This site asks a binder to satisfy two kinds of chemistry at once. The target, a gammaproteobacterial (S)-ureidoglycine aminohydrolase cupin domain-containing protein, offers hydrophobic side chains on its strands, next to loops that mix aromatic rings with acidic and basic groups. The binder, a 117-residue nanobody, has to cover the nonpolar surface without stranding those charges. All structures and rankings here are computational predictions, and none has been checked by experiment.

Target sequence: MNQKLTVFRELDIQPVRDLPFFEEVLEGTPHTLTSKYYHDEQQGRISGEWEASVGAWRIDYKVWEFCHVLGGRCVIELEGCAPVTLAAGDTFIIEPGAKGKWTVLEDMKKNFVILLPAS

Starting nanobody: QVQLVESGGGLVQAGGSLRLSCAASGIDVSLVIMAWYRQDPGKQRALVARITTGGRTIYDDSVKGRFTISRDNAKNTVHLQMNSLKPEDTAVYYCNARWSFVPLQYWGQGTQVTVSS

Folding the sequences together gives this model.
Amino acid sequence: MNQKLTVFRELDIQPVRDLPFFEEVLEGTPHTLTSKYYHDEQQGRISGEWEASVGAWRIDYKVWEFCHVLGGRCVIELEGCAPVTLAAGDTFIIEPGAKGKWTVLEDMKKNFVILLPAS
Amino acid sequence: QVQLVESGGGLVQAGGSLRLSCAASGIDVSLVIMAWYRQDPGKQRALVARITTGGRTIYDDSVKGRFTISRDNAKNTVHLQMNSLKPEDTAVYYCNARWSFVPLQYWGQGTQVTVSS
Repeated sequence: MNQKLTVFRELDIQPVRDLPFFEEVLEGTPHTLTSKYYHDEQQGRISGEWEASVGAWRIDYKVWEFCHVLGGRCVIELEGCAPVTLAAGDTFIIEPGAKGKWTVLEDMKKNFVILLPAS
Repeated sequence: QVQLVESGGGLVQAGGSLRLSCAASGIDVSLVIMAWYRQDPGKQRALVARITTGGRTIYDDSVKGRFTISRDNAKNTVHLQMNSLKPEDTAVYYCNARWSFVPLQYWGQGTQVTVSS
């Protein structure tokens, strides 16, 4: 049956390491760890925690994503836009169609919510 | 309900060609990274070819110049053209679809490719 409240700290899940699925690695050998604490498959809603090591990769967003940086530092540079530095405490949204580069300067961690496009 | 259905496998003589097809439903192939993997008995699946949402392709060294991955957005399909086949290409081949920024992926059932000498 469906639960109406999910408390992440009460879940025991194993993070998933995800190296080979960047659009393109541009610098270093970054890798990610994702803890998917919430996934509503019917509505395409995903939430959890994500970590990334130092490096840079190309982004081409096809999803809507909310992020809350818990630690570390990154720079996001969208095509035609000035680069933006983001660090612990910062929150931001990336929308479908965003293209550019994500650079991790210090190993980082964030909470996230992803909305997959409607089918 | 995301489904990936492979077809086009079979038995072929060395030097021959096969074209694998992957028909997707419940997911738009233009929004995800698509790939073909192979699996040998008792081993983990290994990447054969990948095509990113931007169209960049990546091939395992053993198949470069012989295999070509392509995506047909209008038909919502992905293909692997396999030329100059060798007996060592014998394996089960799987279609894979993956979102770029979250470890959410889907697998097909696999299609057997057998290359005889």

Numbering is sequential along each chain and follows no antibody scheme. At the start, the nanobody's CDR2 gathers around target E23, while CDR3 forms a salt bridge from R98 to target D18 and lays W99 and F101 through L104 across largely hydrophobic surface. In CDR1, L31 rests against target K62 and P117.

## Round 1: position 52

T52→S in CDR2 ranks about the same as the starting design. Threonine hydrogen-bonds to target E23 and lies against it, whereas serine only grazes it. That contact appears dispensable at this stage, and the starting design remains the current lead.

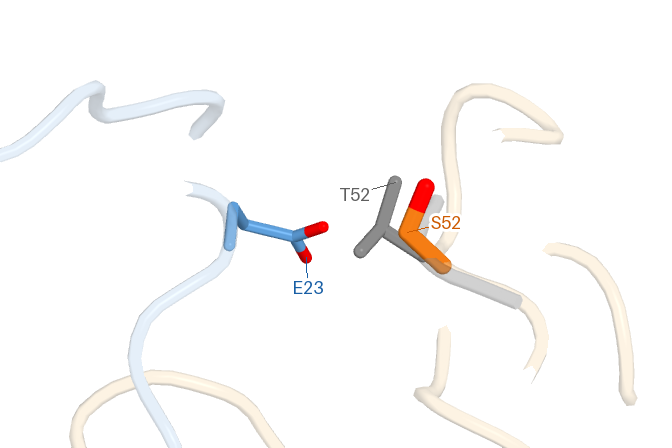
T52→S beside target E23, with the old side chain gray, the new one orange and target residues blue. Dashes in these pictures mark polar contacts in a single prediction; the text counts only contacts that most of the models share.

## Round 2: position 101

F101→Q in CDR3 ranks better and becomes the current lead. Phenylalanine lies against target W57, I59 and Y61. Glutamine keeps Y61, reaches V63 and hydrogen-bonds to the backbone of target D60. The gain probably comes from its amide satisfying a polar backbone group, which a phenyl ring cannot do.

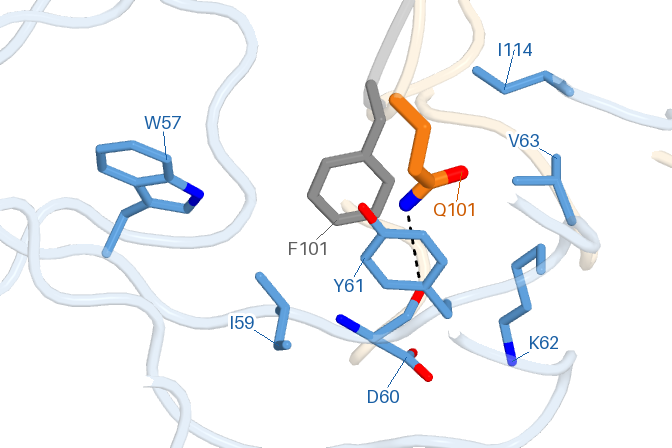
F101→Q among target W57, I59, D60, Y61 and V63.

## Round 3: position 102

V102→I leaves the ranking essentially unchanged and is not kept. The extra carbon adds target T34 and F112 to valine's partners, I46 and I114. Meanwhile binder T53 loses its backbone hydrogen bond to target E23, which may offset the wider packing.

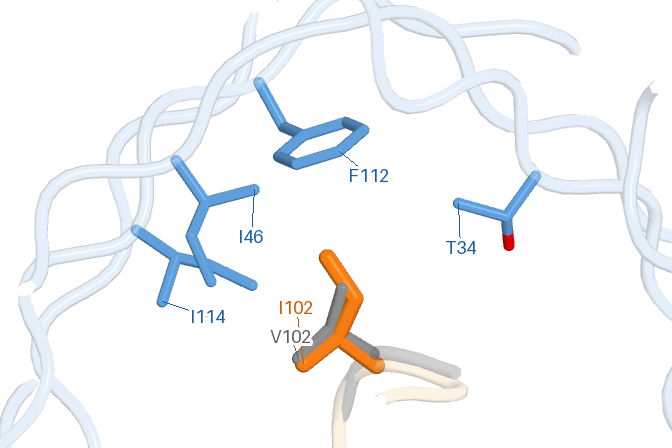
V102→I with target T34, I46, F112 and I114.

## Round 4: position 104

L104→I ranks level with the current lead, so leucine stays. Both isomers rest against target H39, and isoleucine also reaches I46. This spot seems indifferent to where the side chain branches.

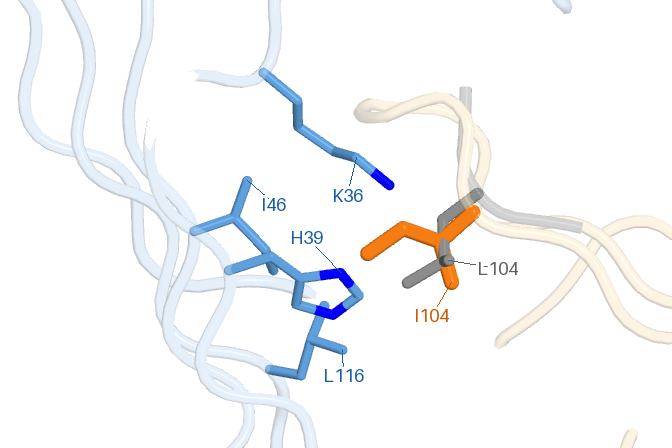
L104→I near target H39 and I46.

## Round 5: position 100

S100→A makes no real difference to the ranking and is set aside. In the current lead, serine only skims target D18, F21 and E23, so its hydroxyl has little to lose. Alanine settles against target F21 as binder I33 loses that ring, apparently an even trade.

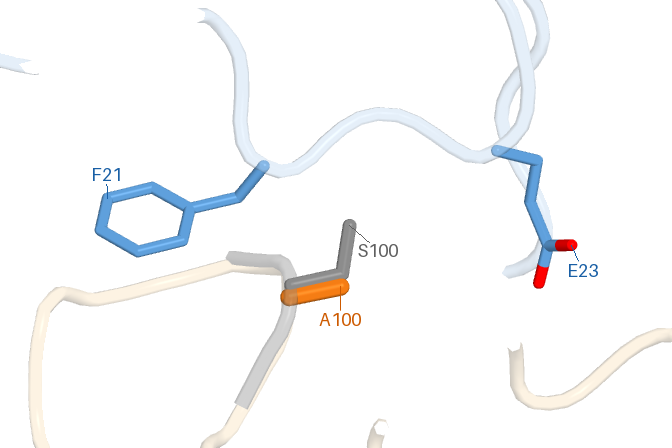
S100→A beside target F21 and E23.

## Round 6: positions 50, 98 and 100

R50→L + R98→P + S100→V ranks far worse and is dropped. The complex cannot be modelled reliably, so the new contacts are unknown. In the current lead, binder R50 hydrogen-bonds to the backbone of target P20, and R98 pairs with target D18 and lies against F21. Losing both arginines could be costly, and proline may distort CDR3, but no single substitution can be blamed.

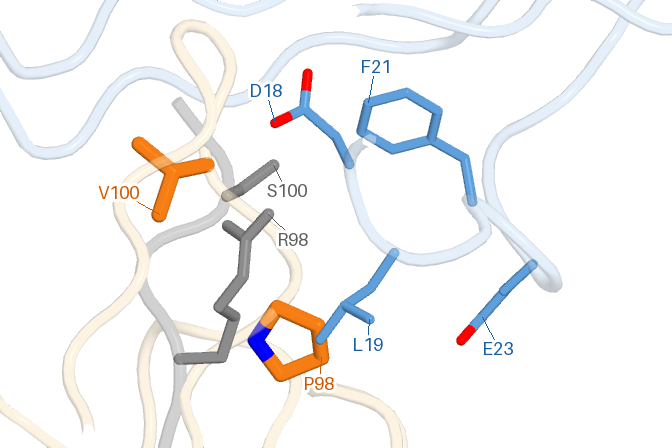
R98→P + S100→V with target D18, L19, F21 and E23.

## Round 7: position 54

With G54→S, the design ranks neither better nor worse, and glycine stays. Glycine's backbone hydrogen-bonds to target E23, while serine makes only glancing contact with E23 and D60. There is evidently room for a side chain, though this short one gains nothing.

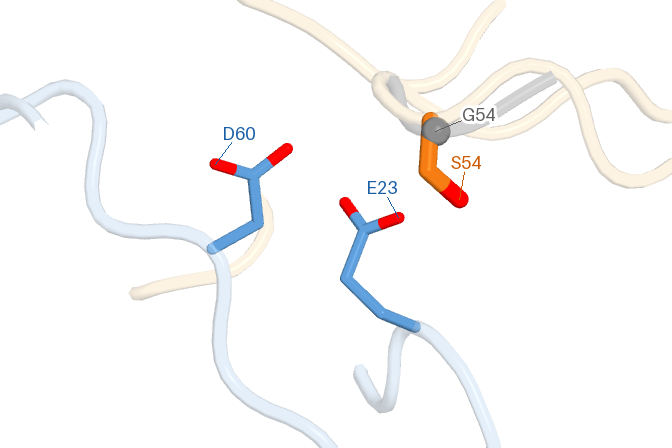
G54→S near target E23 and D60.

## Round 8: position 54

G54→M ranks better and is carried forward. Where glycine offers only its backbone, methionine extends against target R58 and D60. A long, flexible, neutral side chain can cover the carbon portions of charged residues without repelling either, which plausibly explains why it helps where serine does not.

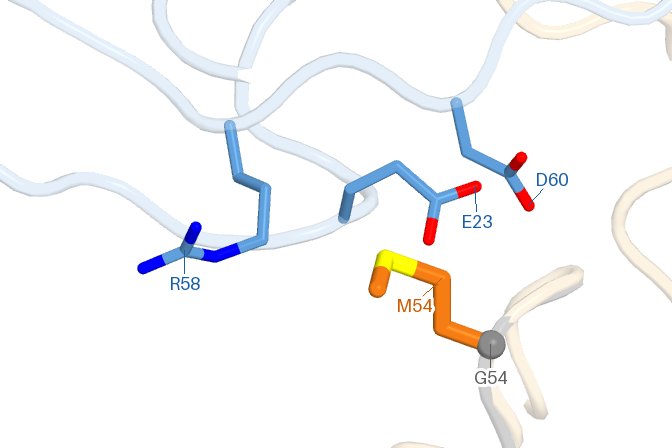
G54→M with target E23, R58 and D60.

## Round 9: positions 50, 99 and 103

R50→I + W99→P + P103→I ranks far worse, leaving the current lead in place. No trustworthy binding geometry emerges. Binder R50 has only a marginal contact with target F22 here, but W99 covers target V63, L116 and P117, and P103 sits against V16 and T34. Removing the large ring and relocating a proline probably disrupts CDR3, although the three effects cannot be separated.

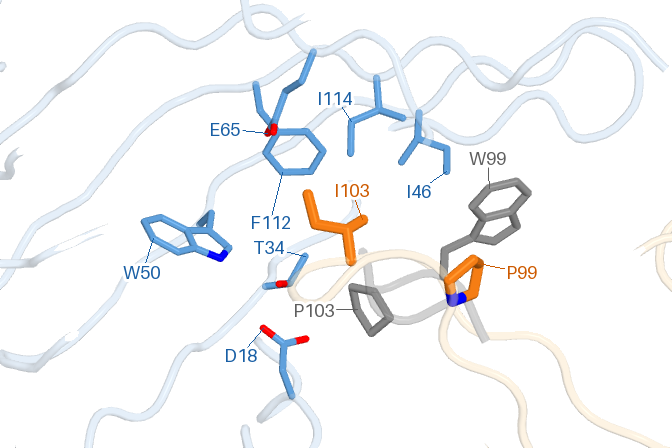
W99→P + P103→I with target residues including T34, I46, F112 and I114.

## Round 10: positions 52, 53 and 102

T52→S + T53→L + V102→I ranks better, and all three enter the current lead. S52 keeps threonine's hydrogen bond to target E23 and now lies against F22. L53 gives up side-chain hydrogen bonds to target E23 and D60, keeps the backbone bond to E23, and rests along D60 as well as K62. I102 adds target F112, while binder R56 loses contact with target E24.

The substitutions at 52 and 102 are each neutral alone in an earlier lead. That hints at leucine, but it is not tested alone, and the gain may need the combination.

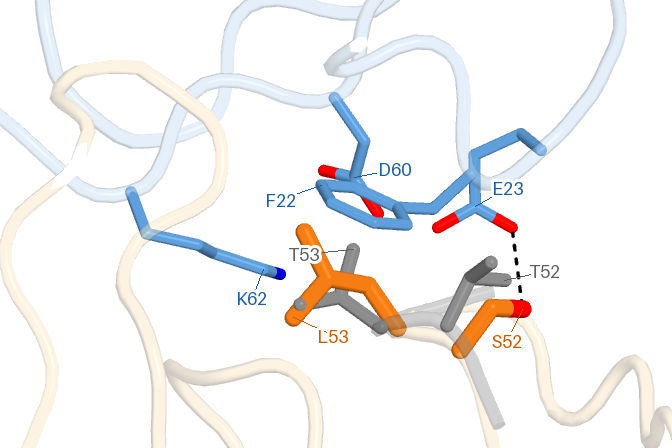
T52→S + T53→L among target F22, E23, D60 and K62.

## Round 11: position 52

S52→Q ranks worse and is not adopted. Glutamine hydrogen-bonds to the backbone of target F22 and E23, but serine's packing against F22 disappears. Binder I33, R50 and R98 also lose F22, with R98 moving onto target F21. The longer side chain seems to disturb a ring that several binder residues share.

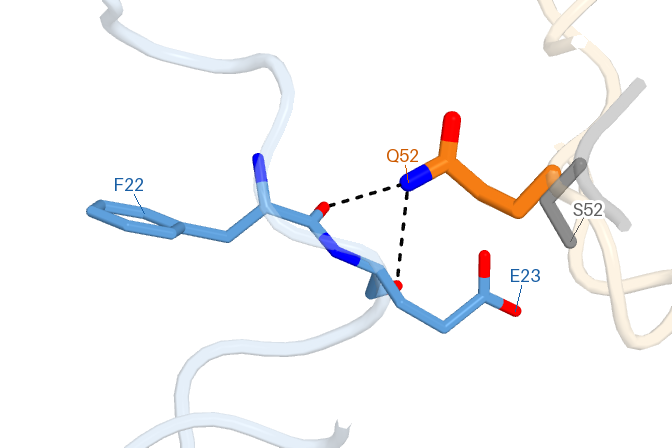
S52→Q beside target F22 and E23.

## Round 12: position 52

S52→I ranks far worse, so serine remains. Isoleucine cannot make the hydrogen bond to target E23 and only brushes F22, while binder M54 loses its packing against E23. Threonine is also branched and is tolerated earlier, so the likelier problems are the added bulk and the missing hydroxyl.

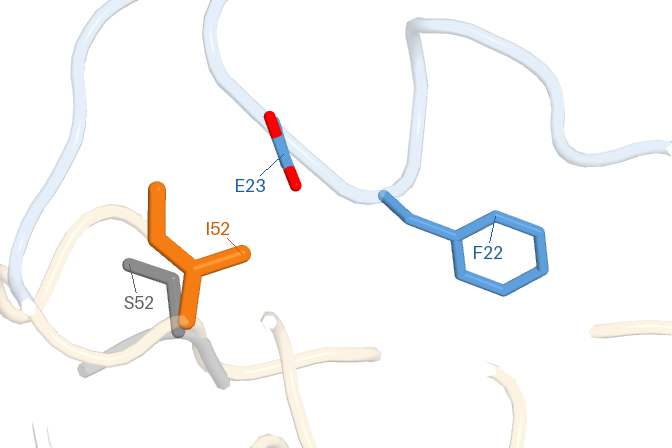
S52→I with target F22 and E23.

## Round 13: position 53

Shortening the side chain with L53→V ranks worse, and leucine is retained. Valine still meets target K62 but loses both the contact with D60 and the backbone hydrogen bond to E23. Hydrophobicity alone appears insufficient, and leucine's reach probably helps seat this turn.

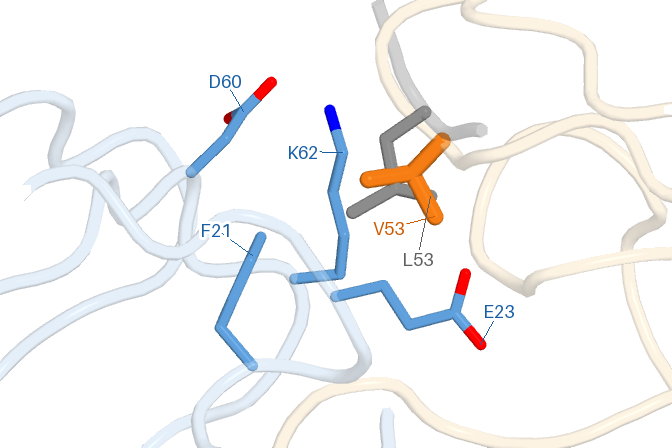
L53→V near target E23, D60 and K62.

## Round 14: position 31

L31→Y in CDR1 ranks far worse and is discarded. Tyrosine touches the same target residues as leucine, K62 and P117, so the local contacts do not explain the drop. Elsewhere, binder I33, S52 and R98 all lose target F22, suggesting that the larger ring shifts the fit of neighboring loops.

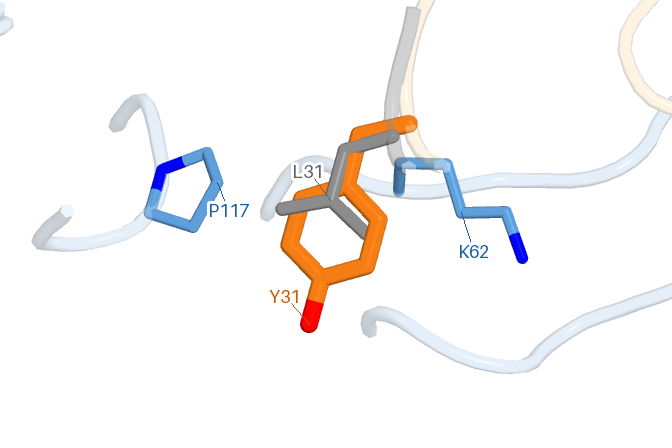
L31→Y against target K62 and P117.

## Round 15: position 52

S52→R ranks far worse than the current lead, which stands. Arginine hydrogen-bonds to the backbone of target F22 and lies against E23, but forms no salt bridge with it. Serine's hydrogen bond to E23 and packing against F22 are gone. As with glutamine and isoleucine, size looks like the obstacle.

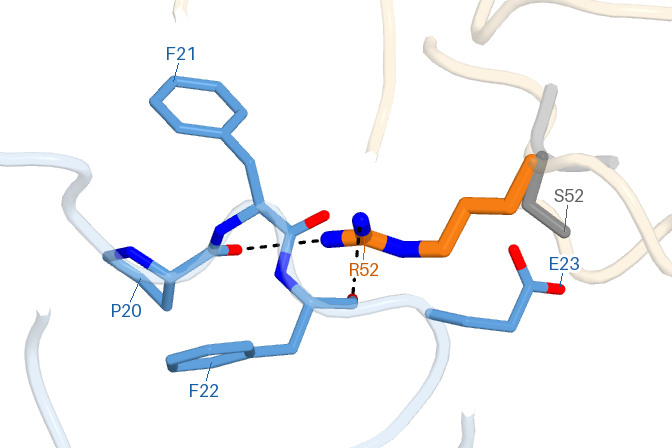
S52→R beside target P20, F21, F22 and E23.

## Round 16: position 101

The reversion Q101→F ranks far worse, and glutamine stays. The hydrogen bond to the target D60 backbone and the contacts with Y61 and V63 vanish, leaving phenylalanine just within reach of target W50. This agrees with round 2: glutamine is preferred in both sequence backgrounds.

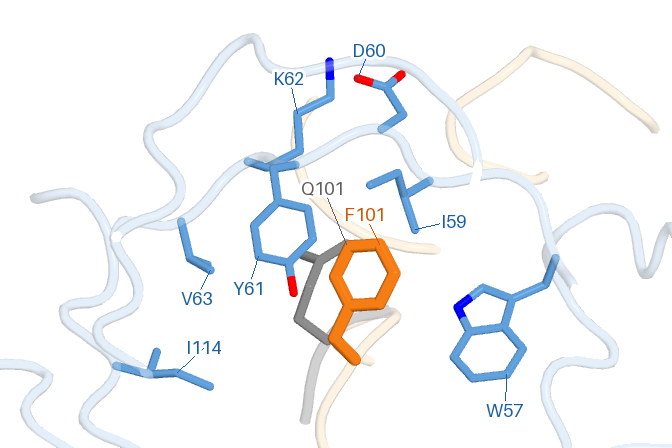
Q101→F with target W57, I59, D60, Y61 and V63.

## Round 17: positions 26, 102 and 104

G26→Q + I102→V + L104→R ranks far worse, and none is kept. Position 26 remains at the fringe of target S119. V102 keeps target I46 and I114 but trades F112 for K36, to which binder P103 gains a backbone hydrogen bond. R104 retains target H39 and adds a salt bridge to E41. These polar gains make the drop hard to explain from contacts, and it cannot be assigned to one substitution.

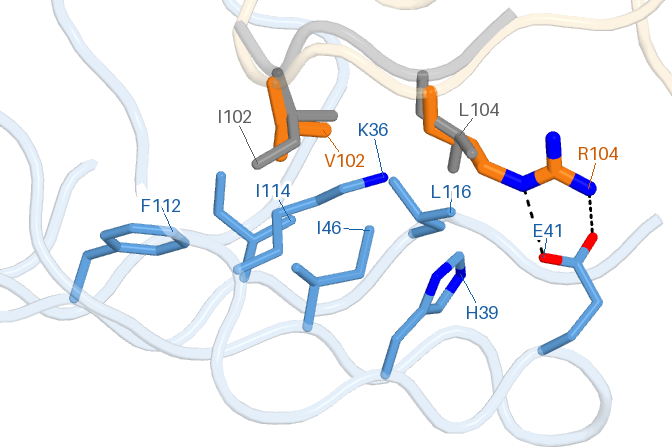
I102→V + L104→R near target K36, H39, E41, I46, F112 and I114.

## Round 18: position 26

G26→Y in CDR1 ranks on a par with the current lead and is not taken up. Like glycine, tyrosine scarcely meets target S119, as suits a peripheral position. Binder R56 regains target E24 but also approaches the like-charged target R58, with no evident net effect.

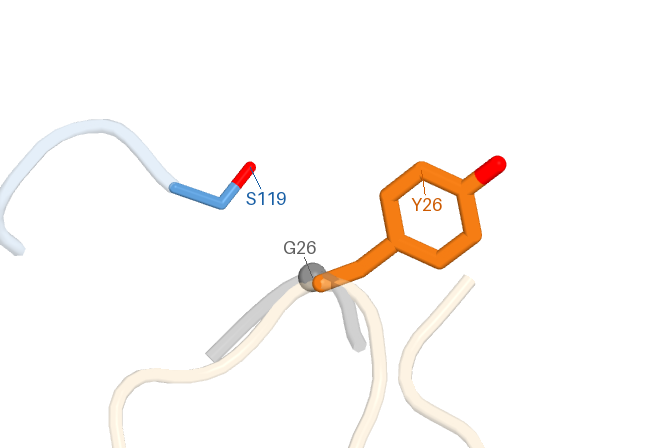
G26→Y near target S119.

## Round 19: position 54

M54→K ranks far worse, so methionine is kept. Methionine lies against target E23, R58 and D60, whereas lysine puts a positive charge close to R58. Binder S52 loses target F22, and S52, L53 and position 54 all lose their hydrogen bonds to E23. Binder P103 gains contact with target D18. Repulsion probably unseats CDR2, since the similarly long but neutral methionine fits.

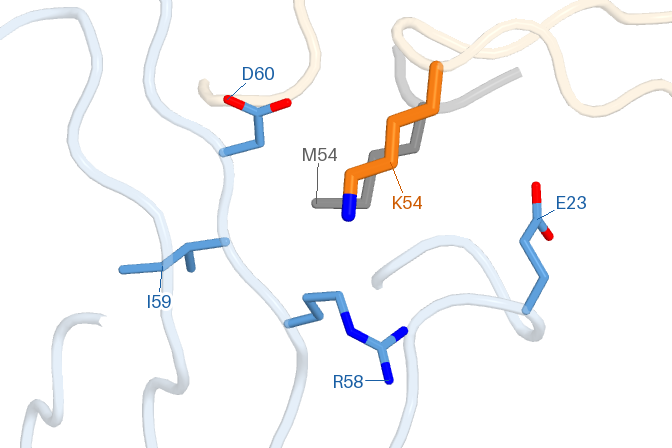
M54→K among target E23, R58, I59 and D60.

## What the predictions favor

The best design is the lead from round 10, carrying T52→S + T53→L + G54→M + F101→Q + V102→I. It ranks far better than the start, and its interface is predicted with confidence.

Final nanobody: QVQLVESGGGLVQAGGSLRLSCAASGIDVSLVIMAWYRQDPGKQRALVARISLMGRTIYDDSVKGRFTISRDNAKNTVHLQMNSLKPEDTAVYYCNARWSQIPLQYWGQGTQVTVSS

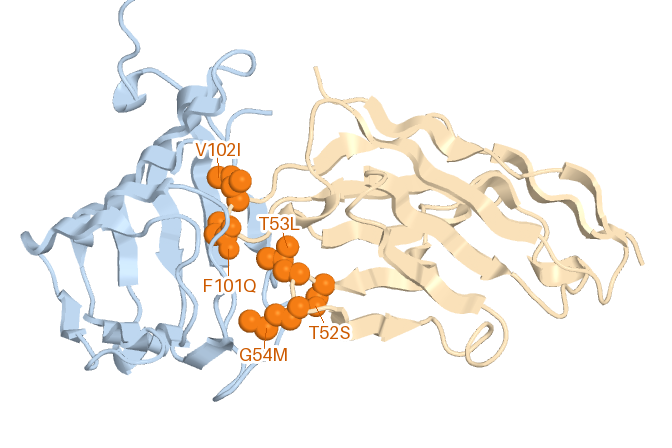
The final complex, with the target pale blue, the binder pale orange and side chains that differ from the start as orange spheres.

In CDR2, the predictions favor a small hydroxyl-bearing residue at 52, leucine at 53 and a long neutral side chain at 54. Together these hydrogen-bond to target E23 and cover R58, D60 and K62. Target F22 is shared by binder I33, R50, S52 and R98, and several poorer designs loosen that cluster.

In CDR3, the best-supported preference is glutamine at 101, bonded to the target D60 backbone. Aliphatic residues suit 102, against target I46 and I114, and 104, against H39. The R98 salt bridge to target D18 and the nonpolar contacts of W99 and P103 look worth preserving, although these residues are changed only in combinations.

The modelled results argue against bulk at 52, valine at 53, positive charge at 54, tyrosine in place of L31 and phenylalanine at 101. They also warrant caution with new prolines in CDR3, and with any added polar contact that displaces the fit around target F22 and E23.